# A nanobody against an Actinomadura fibronectin type III domain

The starting nanobody covered a patch of exposed aromatic side chains, flanked by arginines and by threonines on nearby strands. This surface belongs to a fibronectin type III domain-containing protein from Actinomadura, and the sequence used may be just one domain of it. All structures and binding outcomes here came from computational prediction, not from measurement.

Target: MAVTTDTGKPESIAKPNVEKPDGTSGTVEVTWTQTWDRDNRNLTYEVILDAETVVHSVEAGSRFWDLRTMTYTDTGLAPGTVHTYSIRAVDPFGNGNWSAQSDPVSG

Starting nanobody: QVQLVESGGSLVQPGGSLRLSCAASGRTSEIDVVGWFRQAPGKEREFVAAILWIDDYTNYADSAKGRFTLSRDNTKNTVYLQMNSLKPDDTAVYYCAARLKPRLPGVPQILSYWGQGTQVTVSS

Co-folded model of the target and the binder:
């Protein structure tokens, strides 16, 4: 496998944590840790439902020594349905890195 | 657990040079980032420079660029901050800090281990 030293994409990003807020049907709280990018301080985080649908997008800055958590609450899920979430971190030029899928969670 | 000990702080004239050392001990194989920060009296602690352990990628605060150089020695357990063209505004206690490789997803990845600091004074 060839190793490239300059891909221009954000560094790897861990799968998000998912949980249901107390007492709510159809709602999932999605939490992830920022990643960073050698060329760009600000990244856009896309929250992706079922590996397919971007349900949220937010921009935030980071530095490689100071990676914070971010949270999004998804709503409107049909009760009893099972879902996963992933995060894609995207630089201002469209280069991205994808997390793995979360553990399954019910709507 | 990691212990960090800074050394090399001294009194120096404006325009002078100084080399700070940060010696790490303990579970040093788990370190993934080392940074230097400084705090002047009455001011908040501020970032100076940091190095990513895996490939020696470095980043500098604007106030340090072109004057300060971060490096590691061959043992990889000591980080140096070479400070040239020192100014009175560089007067501060300088702290070394380290982050360990993350063990759990979803937690903040911040500098968790700090040295006790070394005083740098730039005065005529």
């Amino acid at each position: 496998m060839a190793v490239t030293t300059d891909t221009g994409k954000p560094e790897s990003i861990a799968k998000p944590n998912v949980e249901k807020p107390d007492g709510t049907s159809g709602t999932v709280e999605v939490t992830w840790t920022q990643t960073w990018d050698r060329d760009n301080r600000n990244l856009t985080y896309e929250v992706i439902l079922d590996a397919e649908t971007v349900v949220h997008s937010v921009e935030a800055g980071s530095r490689f020594w100071d990676l914070r958590t971010m949270t999004y609450t998804d709503t409107g899920l049909a009760p009893g349905t099972v879902h996963t979430y992933s995060i894609r971190a995207v630089d201002p030029f469209g280069n991205g890195n994808w997390s793995a899928q979360s553990d399954p969670v019910s709507g | 657990q990691v212990q960090l000990v800074e050394s090399g702080g001294s009194l120096v004239q404006p325009g002078g040079s100084l080399r700070l050392s940060c010696a790490a001990s303990g579970r040093t194989s788990e370190i993934d980032v080392v940074g230097w920060f400084r705090q002047a009296p009455g001011k908040e602690r501020e970032f100076v420079a940091a190095i990513l352990w895996i490939d020696d990628y470095t980043n500098y605060a604007d106030s340090a660029k072109g004057r300060f150089t971060l490096s590691r020695d061959n043992t990889k357990n000591t980080v140096y901050l070479q400070m040239n063209s020192l100014k009175p505004d560089d007067t501060a206690v300088y702290y070394c800090a380290a982050r360990l490789k993350p063990r759990l997803p979803g937690v903040p990845q911040i500098l968790s281990y700090w040295g006790q600091g070394t005083q740098v004074t730039v005065s005529s």

Numbering runs sequentially along each chain and follows no antibody scheme. Every replacement was made in the binder, and each candidate was built on and compared with the baseline, the best design up to that point.

## The CDR3 and CDR2 margins

The first candidate, P102S, replaced a CDR3 proline that had no steady contact with the target. It came out ahead in the prediction and became the baseline. Ser102 made no steady contact either, but binder Pro105 now packed on target Lys15. Removing the rigid ring may have let the loop settle differently.

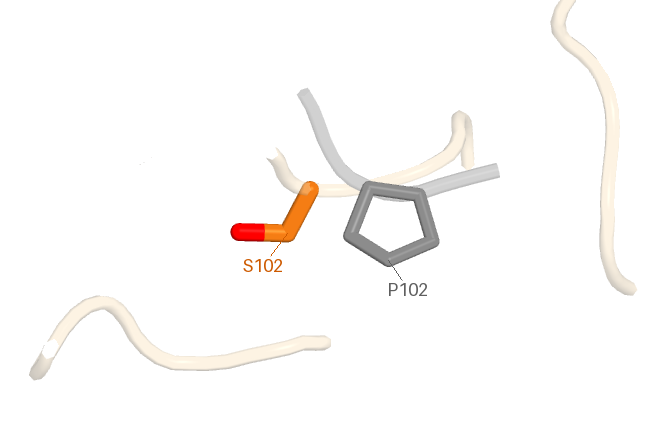
P102S, with the old side chain gray and the new one orange; target residues, blue in the close-ups, are too distant to appear here. Only one of the repeated predictions is pictured each time, with dashes for its possible hydrogen bonds; the text follows the consensus of the predictions, so the two can differ.

I51V shortened a CDR2 residue that only grazed target Phe64. The calculation rated it about level with the baseline, and it was not kept. Val51 was just as peripheral, and binder Asn59 lost its hydrogen bond to target Arg63 at no evident cost.

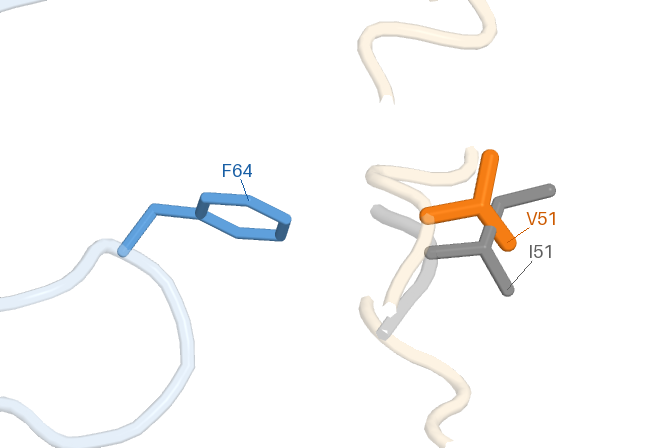
I51V beside target Phe64.

## The aromatic patch and the Thr69 edge

Y57P and P105Y were tried together. Binder Tyr57 had rested on target Trp36, Arg38 and Phe64, and Pro105 on target Lys15 and Asn17. The calculation strongly disfavored the pair and gave no reliable pose. Proline lacks tyrosine's broad face and can distort a backbone, although Tyr105 may also have contributed.

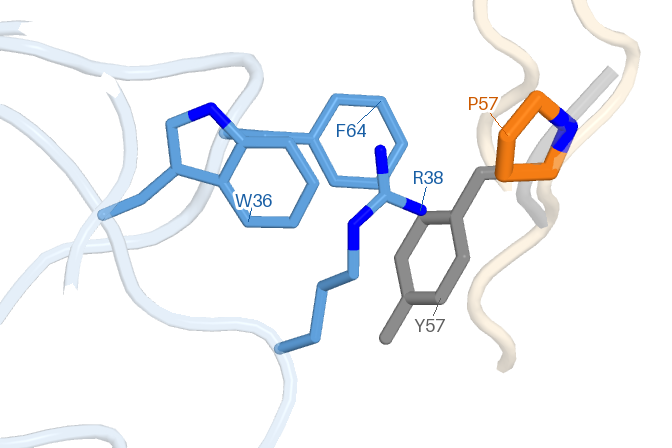
Y57P laid onto the baseline pose, with target Trp36, Arg38 and Phe64.

The next candidate combined V33M, D55L and P108V. Binder Val33 had packed on target Phe64 and Trp65, Asp55 had formed a salt bridge with target Arg38, and Pro108 had touched target Thr69. This candidate fell far behind in the prediction, with its placement uncertain. Leucine cannot form that salt bridge and methionine might crowd the aromatics, but the effects could not be separated.

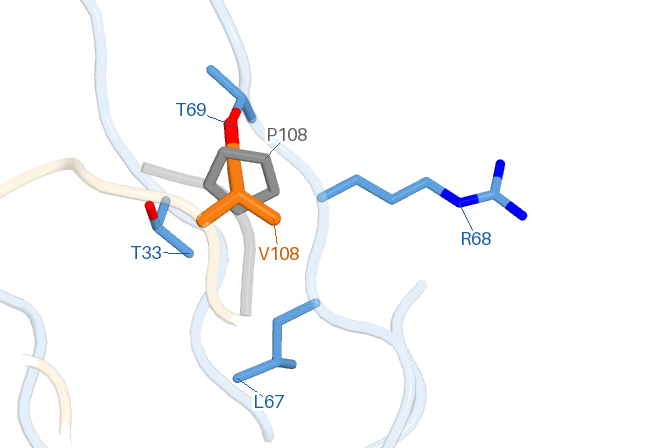
P108V near target Thr33, Leu67, Arg68 and Thr69.

L52F, V107A and P108A changed the leucine lying on target Trp36 and Phe64, the valine whose backbone bonded to target Thr33, and the proline on target Thr69. They were expected to reduce affinity greatly, and no dependable pose emerged. Alanine can make the same backbone bond as valine, so altered packing or a looser CDR3 seemed more likely causes.

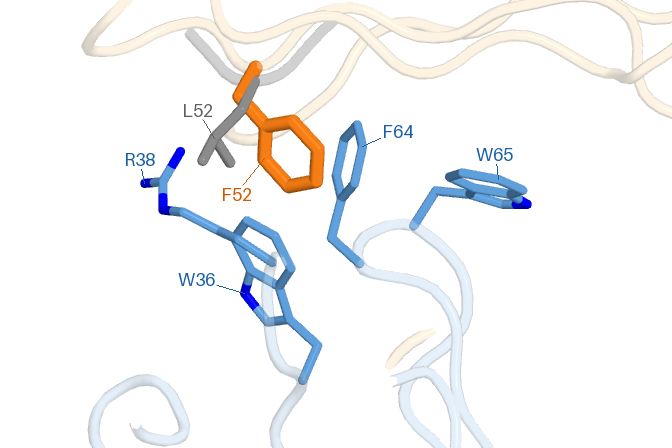
L52F superposed on the baseline pose, among target Trp36, Arg38, Phe64 and Trp65.

L52W and P108D again changed the residues lying against target Trp36 and Phe64 and against target Thr69. The modelled interface improved, and both replacements entered the baseline. Trp52 kept the leucine's partners. Asp108 packed against target Arg68, formed a salt bridge with it, and hydrogen-bonded to the side chain and backbone of Thr69. Binder Ile110 also reached Arg68, while Asn59 lost its bond to target Arg63. A carboxylate suits this basic, polar edge and plausibly explained the gain, though neither replacement was tested alone.

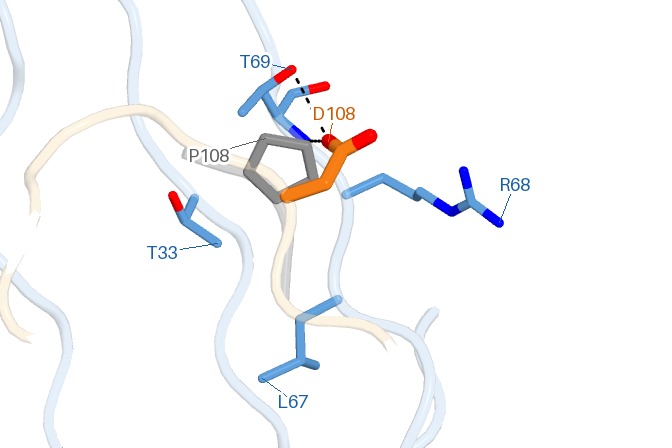
P108D with target Thr33, Leu67, Arg68 and Thr69.

## CDR3 along the strands and beside Phe64

L104D and G106I altered a leucine with no steady target contact and a glycine that skimmed target Asn17, Thr31, Trp32, Thr33 and Thr69. The pair was heavily disfavored by the calculation, which could not place the binder with confidence. The loop may have been unable to accommodate the added bulk or charge in this background.

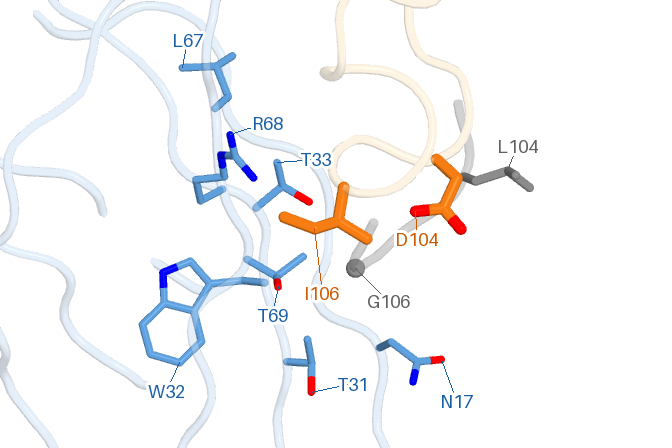
G106I and L104D laid onto the baseline pose, near target Asn17, Thr31, Trp32, Thr33 and Thr69.

G106I was then tried alone, at the same lightly touching glycine. It too came out far behind in the prediction, without a settled pose. Isoleucine was therefore enough to upset this baseline, perhaps because the loop, as positioned here, left little room for a branched side chain.

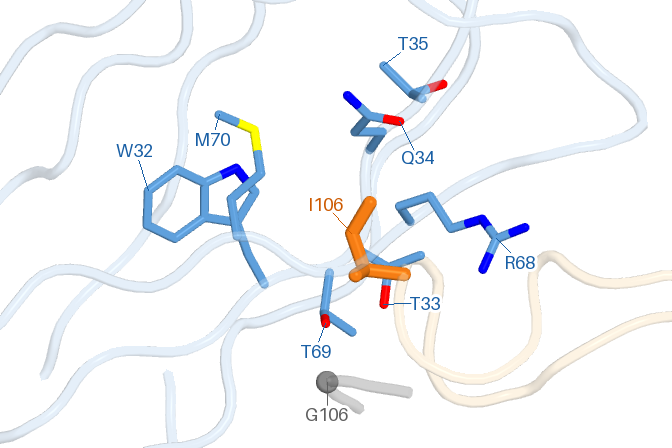
G106I overlaid on the baseline pose, near target Trp32, Thr33, Arg68 and Thr69.

R99W and I110W replaced an arginine that hydrogen-bonded to the backbone of target Phe64 and an isoleucine that packed on target Arg68. The modelled interface deteriorated sharply. The binder took a different pose, with Trp99 on target Phe64 and Trp65, while Trp110 lay on Trp36 and Phe64 and bonded to the Phe64 backbone. These new aromatic contacts apparently did not make up for the original arrangement.

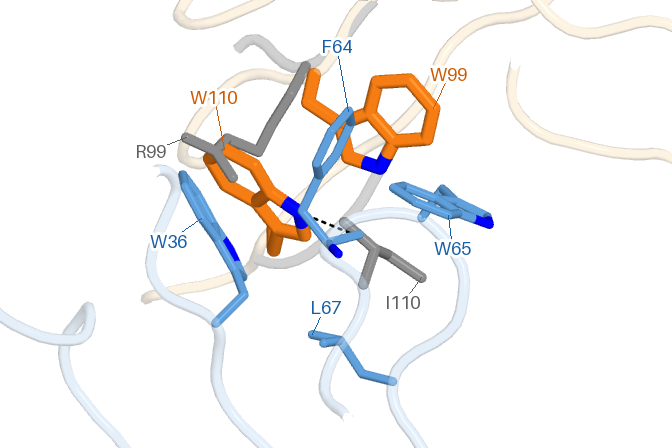
R99W and I110W with target Trp36, Phe64, Trp65 and Leu67, the old binder laid onto the new pose.

Another candidate carried Y57V, G106N and Q109H. Tyr57 had covered target Trp36, Arg38 and Phe64 and bonded to the Arg38 backbone. Gly106 had brushed the strands, and Gln109 had packed on target Thr33 and Leu67, pairing backbones with Leu67. Predicted affinity dropped steeply, and the pose was unresolved. Valine has neither tyrosine's reach nor its hydroxyl, which offered one possible explanation.

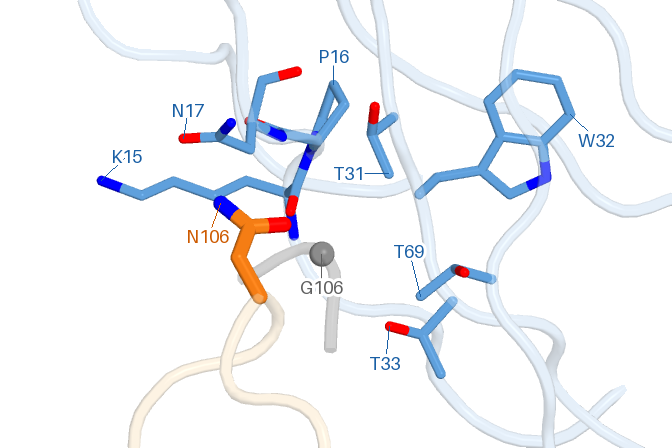
G106N placed on the baseline pose, near target Asn17, Thr31, Trp32 and Thr33.

## Polar contacts around the aromatic loop

D55S, N59A and D108Q replaced the aspartates paired with target Arg38 and Arg68, along with an asparagine resting on target Phe64 and Trp65. The calculation strongly disfavored them and found no trustworthy pose. Neutral side chains could not preserve either salt bridge, a likely cost on this arginine-rich surface.

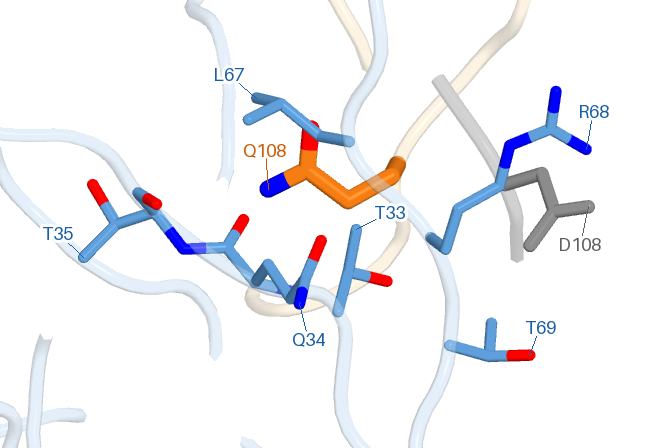
D108Q laid onto the baseline pose, beside target Leu67, Arg68 and Thr69.

N59D and G106F changed that same asparagine and the glycine skirting the strands. The prediction put this candidate far behind, with no clear binding position. A charge against the target's aromatic rings could have been costly, as could a bulky ring at position 106.

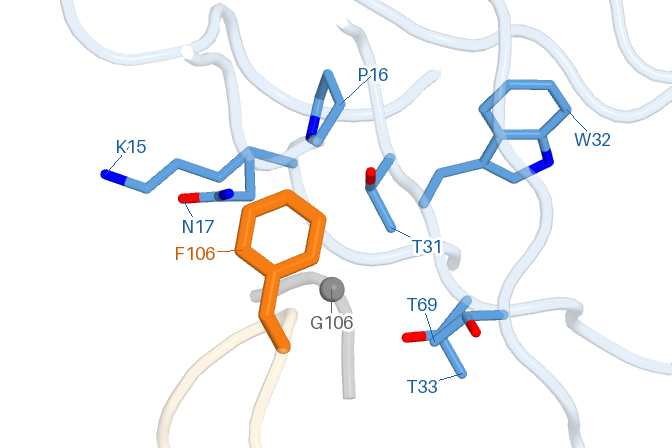
G106F overlaid on the baseline pose, near target Lys15, Asn17, Thr31 and Trp32.

R99M, on its own, replaced the arginine bonded to the target Phe64 backbone. It was expected to reduce affinity greatly, and the pose became uncertain. Methionine retains much of arginine's length but has no side-chain hydrogen-bond donor, which suggested that the polar, charged tip mattered.

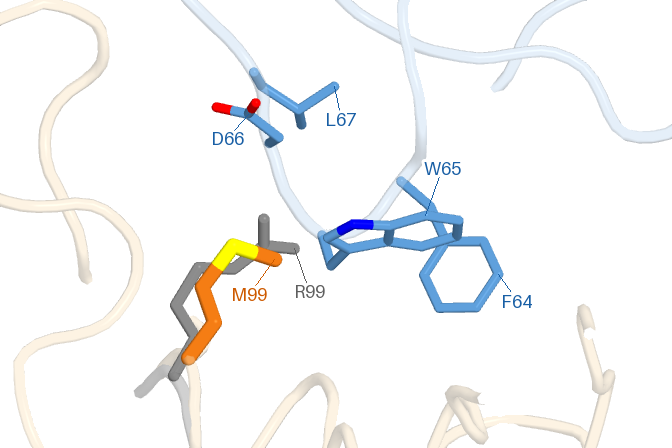
R99M on the baseline pose, with target Phe64, Trp65, Asp66 and Leu67.

W53L and D108S paired a CDR2 position lacking steady target contact with the aspartate that held target Arg68 and Thr69. The calculation disfavored them by a wide margin and yielded no convincing pose. Serine gave up the charge, though Trp53 may also have been supporting the shape of CDR2.

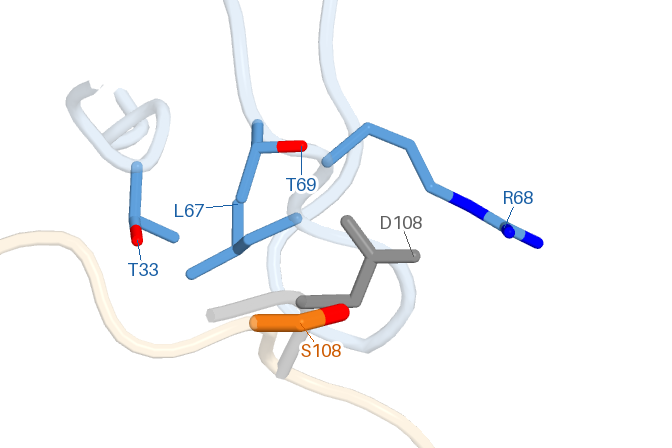
D108S superposed on the baseline pose, near target Thr33, Leu67, Arg68 and Thr69.

R99I put a branched hydrophobic residue in place of the hydrogen-bond donor to target Phe64. The modelled interface deteriorated markedly. Ile99 packed on Phe64 in a different pose, without the backbone bond. Together with the methionine and tryptophan results, this suggested that hydrophobic contact could not substitute for arginine here.

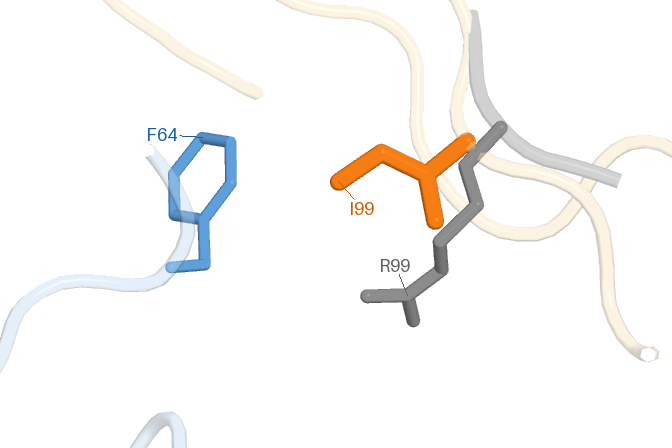
R99I beside target Phe64, with the old binder laid onto the new pose.

## The CDR3 tip and position 52

P105V, V107T and D108Y changed the residues touching target Lys15, Thr33, and the Arg68–Thr69 edge, respectively. They finished far behind in the prediction, and no pose was well supported. Losing the carboxylate and the proline's backbone restraint could both have contributed.

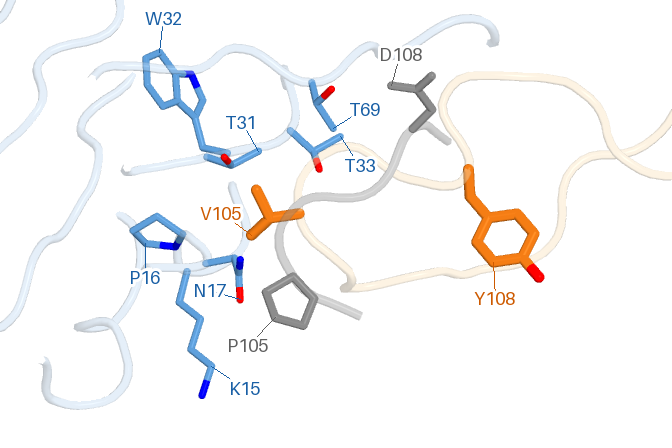
P105V and D108Y laid onto the baseline pose, with target Lys15, Asn17, Thr33 and Thr69.

W52L, D108S and Q109G replaced the tryptophan on target Trp36 and Phe64, the aspartate on target Arg68 and Thr69, and the glutamine on target Thr33 and Leu67. The calculation strongly disfavored the set. Leu52 kept both aromatic partners, but Ser108 made only glancing contact and binder Ile110 left Arg68. Gly109 retained the backbone bond to Leu67 without the packing. The loss therefore seemed to lie in CDR3.

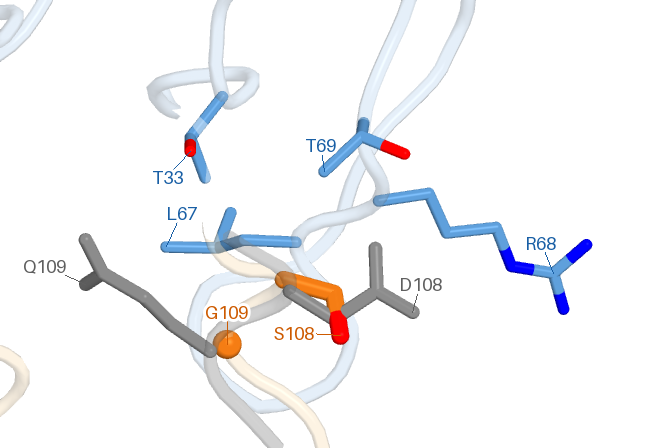
D108S and Q109G with target Thr33, Leu67, Arg68 and Thr69.

W52L, L104D and G106I combined changes to the tryptophan on the aromatic patch, the leucine without steady contact, and the glycine skimming the strands. The candidate came out ahead in the prediction, and all three replacements were kept. Leu52 still lay on target Trp36 and Phe64, Asp104 had no steady partner, and Ile106 packed on target Asn17, Thr31 and Trp32. Binder Pro105 now touched target Ala14 and bonded through its backbone to Thr33. Binder Ile110 gained target Asp66, while Asn59 lost its packing on target Phe64.

The same CDR3 pair had fared very poorly alongside Trp52, so its outcome depended on position 52. The smaller leucine may have let the binder sit in a way that made room for Ile106, although the contacts did not establish this.

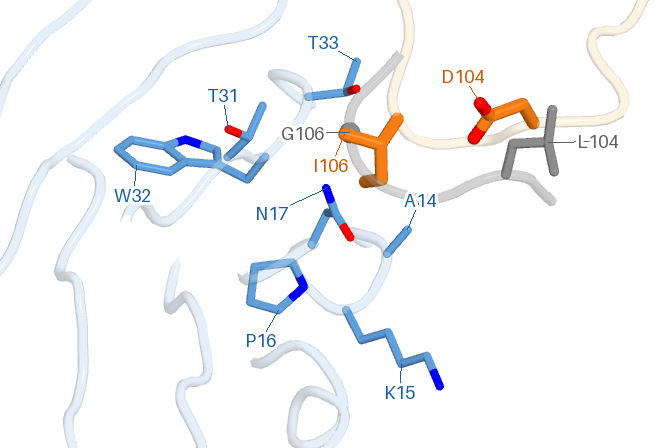
G106I and L104D near target Ala14, Lys15, Asn17, Thr31, Trp32 and Thr33.

## The complete interface

That candidate was the best overall, differing from the start by P102S, L104D, G106I and P108D. It came out far ahead of the starting nanobody in the prediction, with a confidently modelled interface.

Final nanobody: QVQLVESGGSLVQPGGSLRLSCAASGRTSEIDVVGWFRQAPGKEREFVAAILWIDDYTNYADSAKGRFTLSRDNTKNTVYLQMNSLKPDDTAVYYCAARLKSRDPIVDQILSYWGQGTQVTVSS

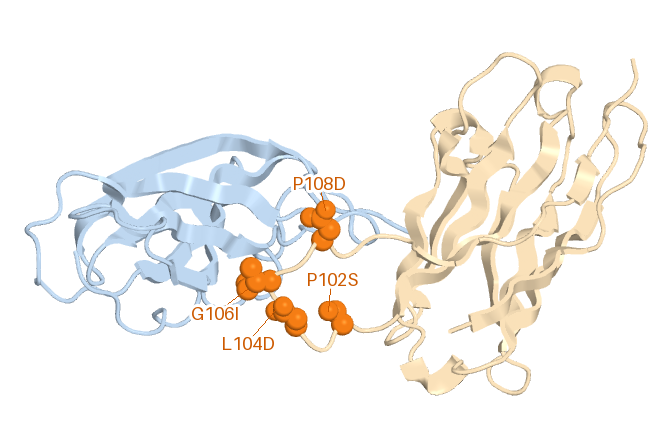
The final complex, with the target pale blue, the binder pale orange and the side chains that differ from the start as orange spheres.

The predictions favored a largely hydrophobic cover for target Trp36, Phe64 and Trp65, supplied by binder Val33, Phe47, Ala50, Leu52, Tyr57 and Leu111. Around it they favored acidic side chains at 55 and 108, facing target Arg38 and Arg68, although the evidence came from combined replacements. Arginine at 99, bonded to the target Phe64 backbone, had the most direct support.

In CDR3, the favored arrangement kept backbone bonds from Pro105 and Val107 to target Thr33 and from Gln109 to target Leu67, with Ile110 packed on target Asp66 and Arg68. Isoleucine at 106 added strand packing, but was favored only in the company of Leu52 and Asp104. The predictions argued against hydrophobic residues at 99, removing either salt-bridging aspartate, losing Tyr57, and enlarging position 106 while tryptophan occupied 52.